# Nanobody edits against Encephalitozoon transcription elongation factor 1 homolog

The nanobody covered a surface built from strands, loops and the C-terminal helix of transcription elongation factor 1 homolog from Encephalitozoon. This surface mixed cysteines and small nonpolar side chains with aromatic and charged residues.

Target sequence: MGRRRVKRRINIPKRQSRLEKRFNCPVCNHENVVQCTVKKTLMKGFANCSVCEASFACDANKLTTGIDVYSAWVDECCKR

Starting nanobody (VHH) sequence: EVQLVESGGGLVQAGGSLRLSCVASGIIIRDNIMAWYRQPPGNERDWVATIRDDRPRYADSVKGRFTVSRDNAKNTLYLQMNSLEPEDTATYYCWDLNTYIWGQGTLVTVSS

Numbering runs sequentially along each chain and follows no antibody scheme. Every structure and binding effect here is a computed estimate, presumably reasonable but never measured.

In the starting model, the binder's CDR2 arginines gathered around target E53, CDR1 lay against a strand, and CDR3 reached the helix. Framework residues Y37 and W47 met the loop carrying target V27. Each mutant was made from the current lead, the best design up to that point, and compared with it.

## 1. Y100->R

With Y100->R, the nanobody was predicted to bind far more loosely. The CDR3 tyrosine had rested against target helix residues W73, E76 and C77, whereas the arginine mutant could not be placed reliably. A possible attraction to E76 apparently did not make up for losing the ring.

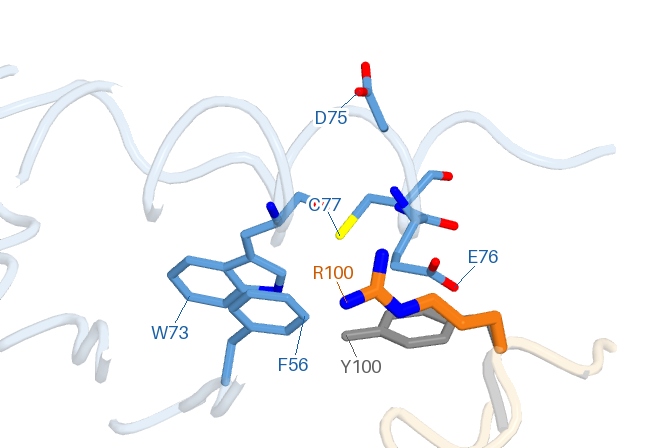
Y100->R beside target F56, W73, D75, E76 and C77, with the old side chain gray, the new one orange and target residues blue. Each close-up shows one of several predicted models, with close polar atoms joined by dashes; the text counts only contacts that most of the models share.

## 2. W95->V

The W95->V mutant was expected to associate less readily than the current lead. The tryptophan in CDR3 had touched target C77, and valine left the binding geometry uncertain. Such a short side chain may have been unable to reach the helix.

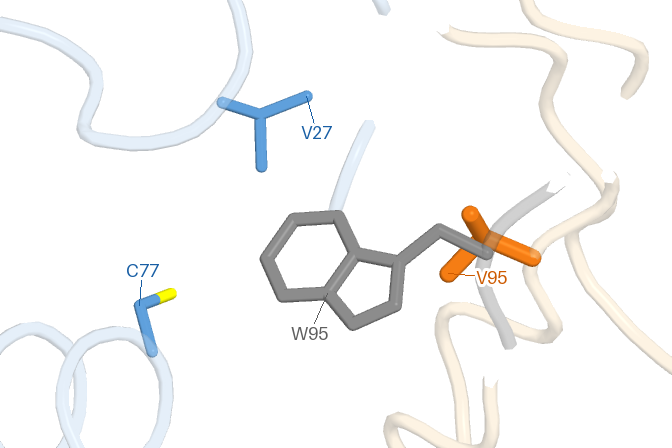
W95->V with target V27 and C77.

## 3. I33->V

Mutant I33->V was modelled as a severely compromised binder. The CDR1 isoleucine had covered A54 and S55 on the target strand, and no dependable complex emerged with valine. Only one carbon was removed, which suggests that this contact needed a close fit.

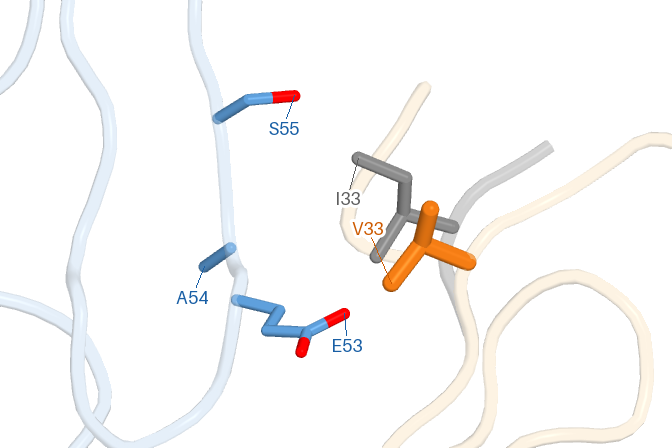
I33->V near target E53, A54 and S55.

## 4. Y100->F

With Y100->F in place, predicted binding rose, and this mutant became the current lead. Phenylalanine kept the contacts with target W73, E76 and C77 and added F56. Dropping the hydroxyl probably let the ring settle more comfortably among the target's aromatic side chains.

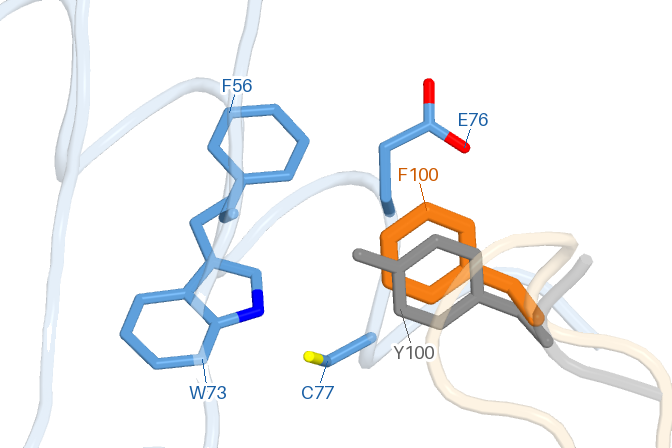
Y100->F alongside target F56, W73, E76 and C77.

## 5. R57->Y

On this binder, R57->Y gave much looser predicted binding. The CDR2 arginine had lain against target C52 and E53, forming a salt bridge with the latter. The tyrosine mutant had no well-defined placement, plausibly because a neutral, rigid ring could not replace that charge pair.

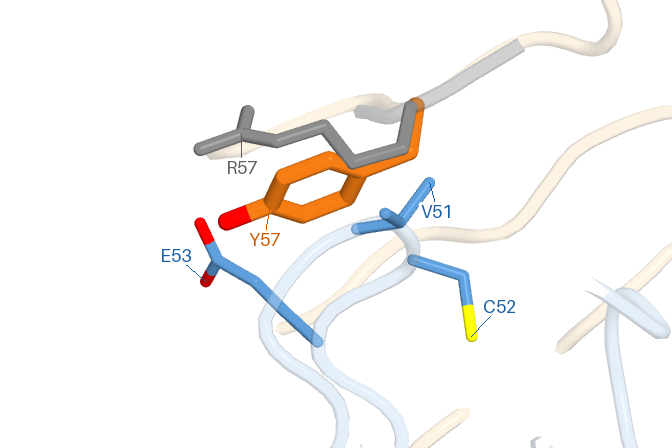
R57->Y with target V51, C52 and E53.

## 6. R52->S

The R52->S mutant was predicted to associate far less readily. From CDR2, the arginine had hydrogen-bonded to target N48 and the E53 backbone while also leaning on E53. Serine yielded no trustworthy arrangement and, although it can form hydrogen bonds, was probably too short to reach these partners.

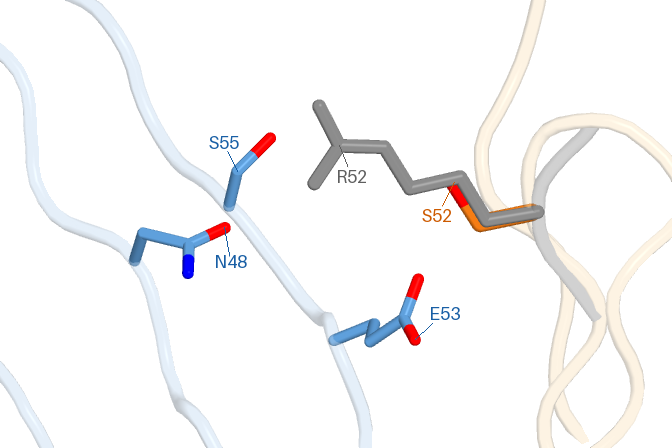
R52->S near target N48, E53 and S55.

## 7. W95->R

Mutant W95->R behaved as an improved binder in the predictions and became the current lead, retaining F100. Arginine preserved the contact with target C77 and added a hydrogen bond to its backbone.

Elsewhere, binder Y37 lost its packing and backbone hydrogen bond with target V27, and binder R45 no longer sat near the similarly charged target R80. The new bond and reduced repulsion may together have outweighed the loss at Y37.

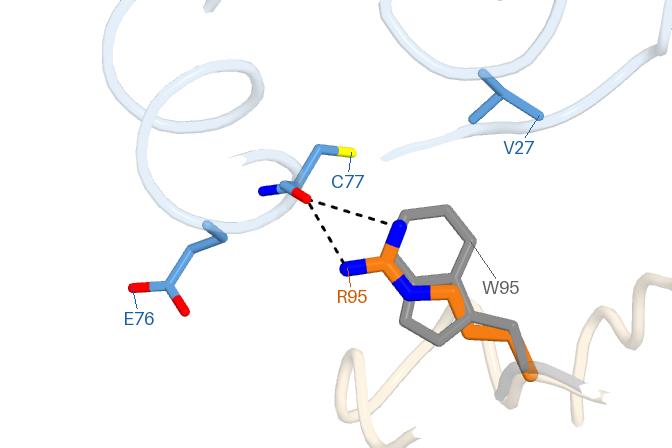
W95->R beside target V27, E76 and C77.

## 8. L97->E

With L97->E in place, computed binding fell sharply. The CDR3 leucine had made a nonpolar contact with target V27, and the glutamate mutant found no convincing position. Pressing a carboxylate against valine would likely strip away its water without offering a polar partner in return.

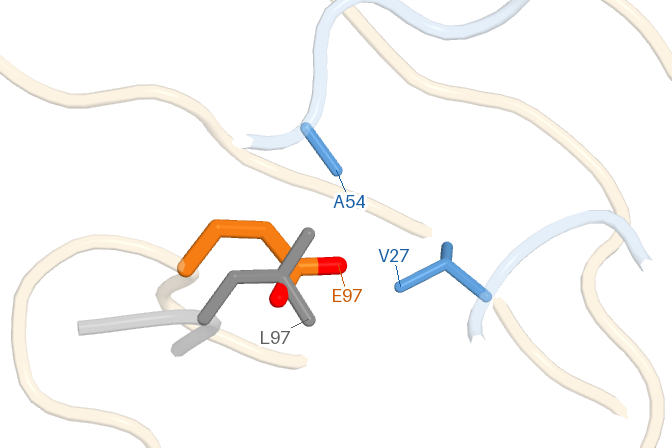
L97->E with target V27 and A54.

## 9. F100->K

The nanobody carrying F100->K was predicted to hold the target far more loosely. Phenylalanine had nestled against target F56, W73, E76 and C77, while lysine left the complex unresolved. As with arginine earlier, a flexible cation seemed a poor substitute for a flat hydrophobic ring.

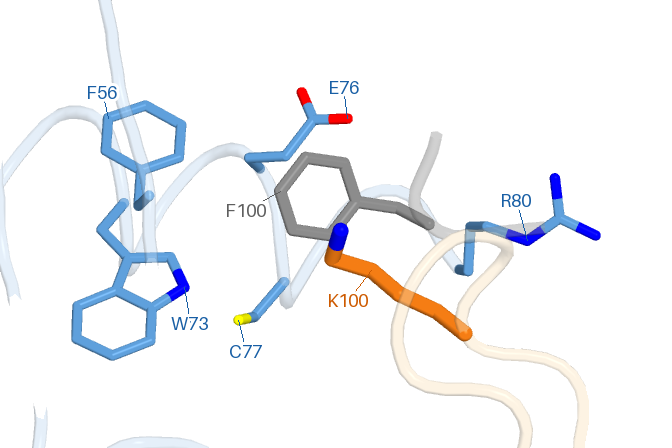
F100->K near target F56, W73, E76, C77 and R80.

## 10. R57->K

The R57->K mutant was expected to associate about as readily as the current lead, so R57 stayed. Lysine reproduced the packing against target C52 and E53 and the salt bridge to E53. Set beside the tyrosine result, this suggested that the position needed a long, positive side chain, though not specifically arginine.

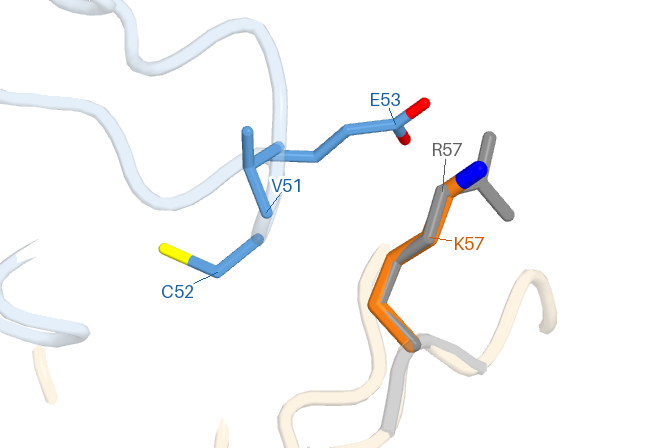
R57->K alongside target V51, C52 and E53.

## 11. L97->K

Mutant L97->K was modelled as a much poorer binder. Leucine had sat against target V27, but with lysine no reliable interface could be assigned. Since both charge signs fared badly, the likelier problem was the loss of a compact nonpolar partner for the valine.

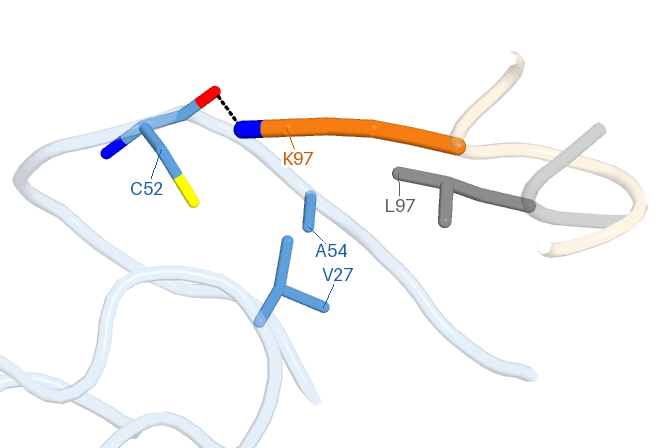
L97->K beside target V27, C52 and A54.

## 12. I33->L

With I33->L in place, predicted binding dropped steeply. Leucine still touched target A54 but lost S55. Binder R52 gave up its hydrogen bond to target N48 and its packing against E53, bonding to S55 instead. Binder T50 and W102 gained hydrogen bonds to the backbones of target C52 and R80, respectively.

Moving a single branch point thus appeared to rearrange the interface, and the new bonds did not compensate.

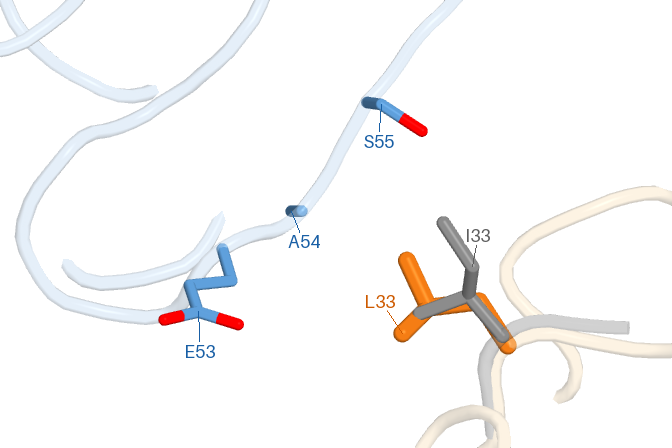
I33->L with target E53, A54 and S55.

## 13. T99->M

With T99->M, the nanobody was predicted to bind much like the current lead, and the edit was not carried forward. Neither threonine nor methionine at this CDR3 position kept a consistent contact with the target, which probably explains the indifference.

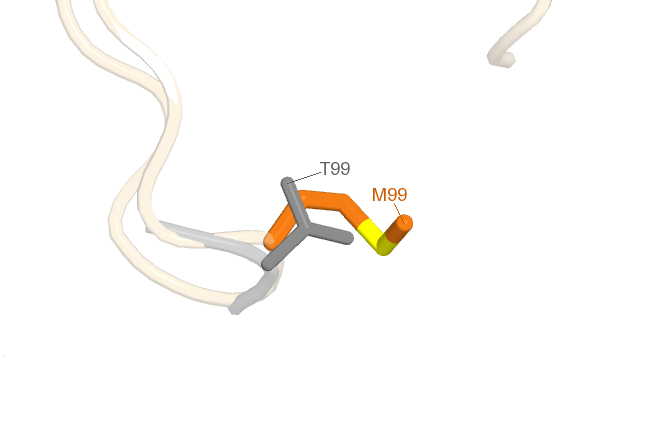
T99->M, with no target residue near enough to be drawn.

## 14. I33->R

The I33->R mutant was computed to associate far less readily. Where isoleucine had fitted against target A54 and S55, arginine gave no settled binding mode. Its length and charge probably suited these small strand residues poorly, even with the acidic E53 next door.

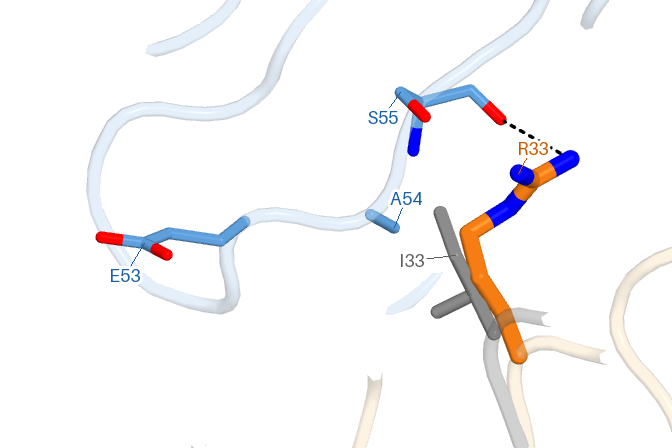
I33->R beside target E53, A54 and S55.

## 15. I33->K

Mutant I33->K came out of the predictions as a badly weakened binder. The isoleucine's contact with target A54 and S55 gave way to an uncertain complex. Lysine is slimmer than arginine, but like the other replacements it lacked isoleucine's exact shape, which seemed to be the requirement.

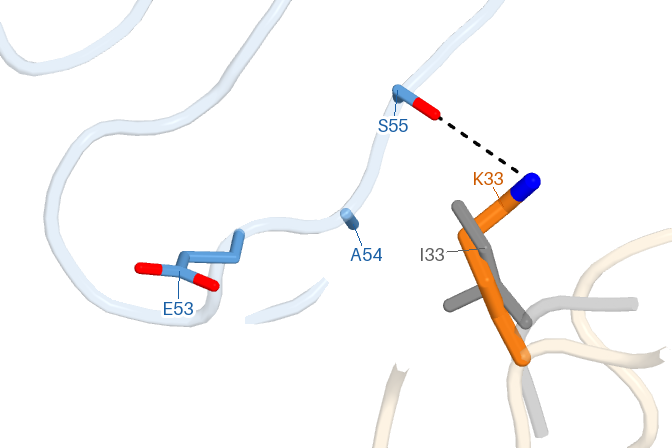
I33->K alongside target E53, A54 and S55.

## 16. F100->H

With F100->H in place, modelled binding fell a long way. Histidine retained contact with target E76 but lost F56, W73 and C77, and binder I33 came away from target A54 and S55. A smaller, more polar ring apparently could not anchor the nanobody at this patch.

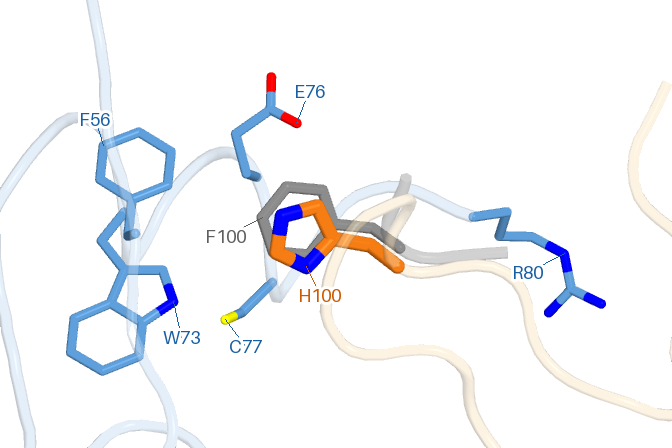
F100->H with target F56, W73, E76, C77 and R80.

## 17. R95->D

On this binder, R95->D gave far looser predicted binding. Aspartate exchanged the packing and backbone hydrogen bond at target C77 for a salt bridge with target R80, which binder F100 now also touched. Like valine, it may have been too short to engage C77, and the new charge pair did not offset that loss.

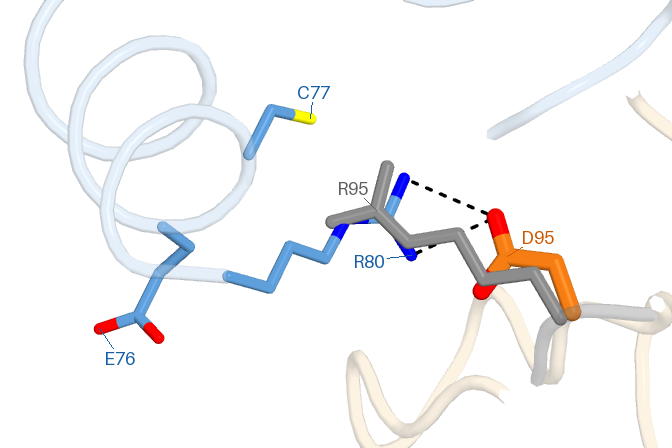
R95->D near target E76, C77 and R80.

## The final design

The best design overall carried W95->R/Y100->F. It was predicted to bind far better than the starting nanobody, and its interface was modelled with confidence.

Final sequence: EVQLVESGGGLVQAGGSLRLSCVASGIIIRDNIMAWYRQPPGNERDWVATIRDDRPRYADSVKGRFTVSRDNAKNTLYLQMNSLEPEDTATYYCRDLNTFIWGQGTLVTVSS

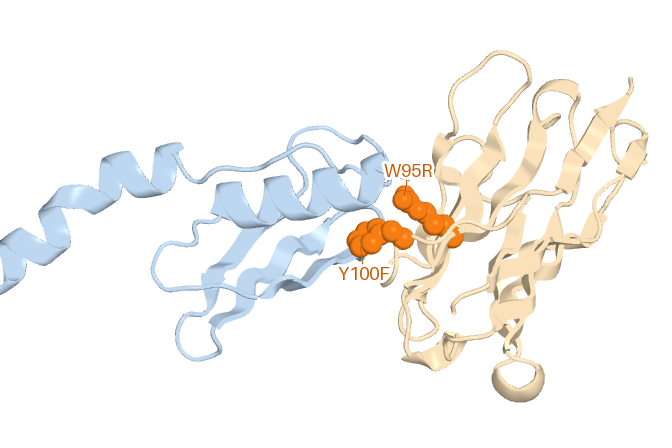
The whole final complex, with the target pale blue, the binder pale orange and the side chains changed by W95->R/Y100->F as orange spheres.

## What this target wants from a binder

At the target helix, the predictions favored a hydrophobic ring at binder position 100, best supplied by phenylalanine, which also reached strand residue F56. Position 95 did best with a side chain long enough to meet target C77, especially arginine with its backbone hydrogen bond.

Along the strands, they favored isoleucine at binder position 33 against target A54 and S55, arginine at 52 for hydrogen bonds to N48 and the E53 backbone, and arginine or lysine at 57 to pair with E53. Leucine at 97 suited target V27. Binder W47, against target V27, C28 and C52, and binder R55, salt-bridged to E53, completed the interface but were never edited.

The changes to avoid, on these predictions, were charged residues at 97, cations or histidine at 100, short side chains at 52 or 95, loss of the positive charge at 57, and even conservative swaps at 33.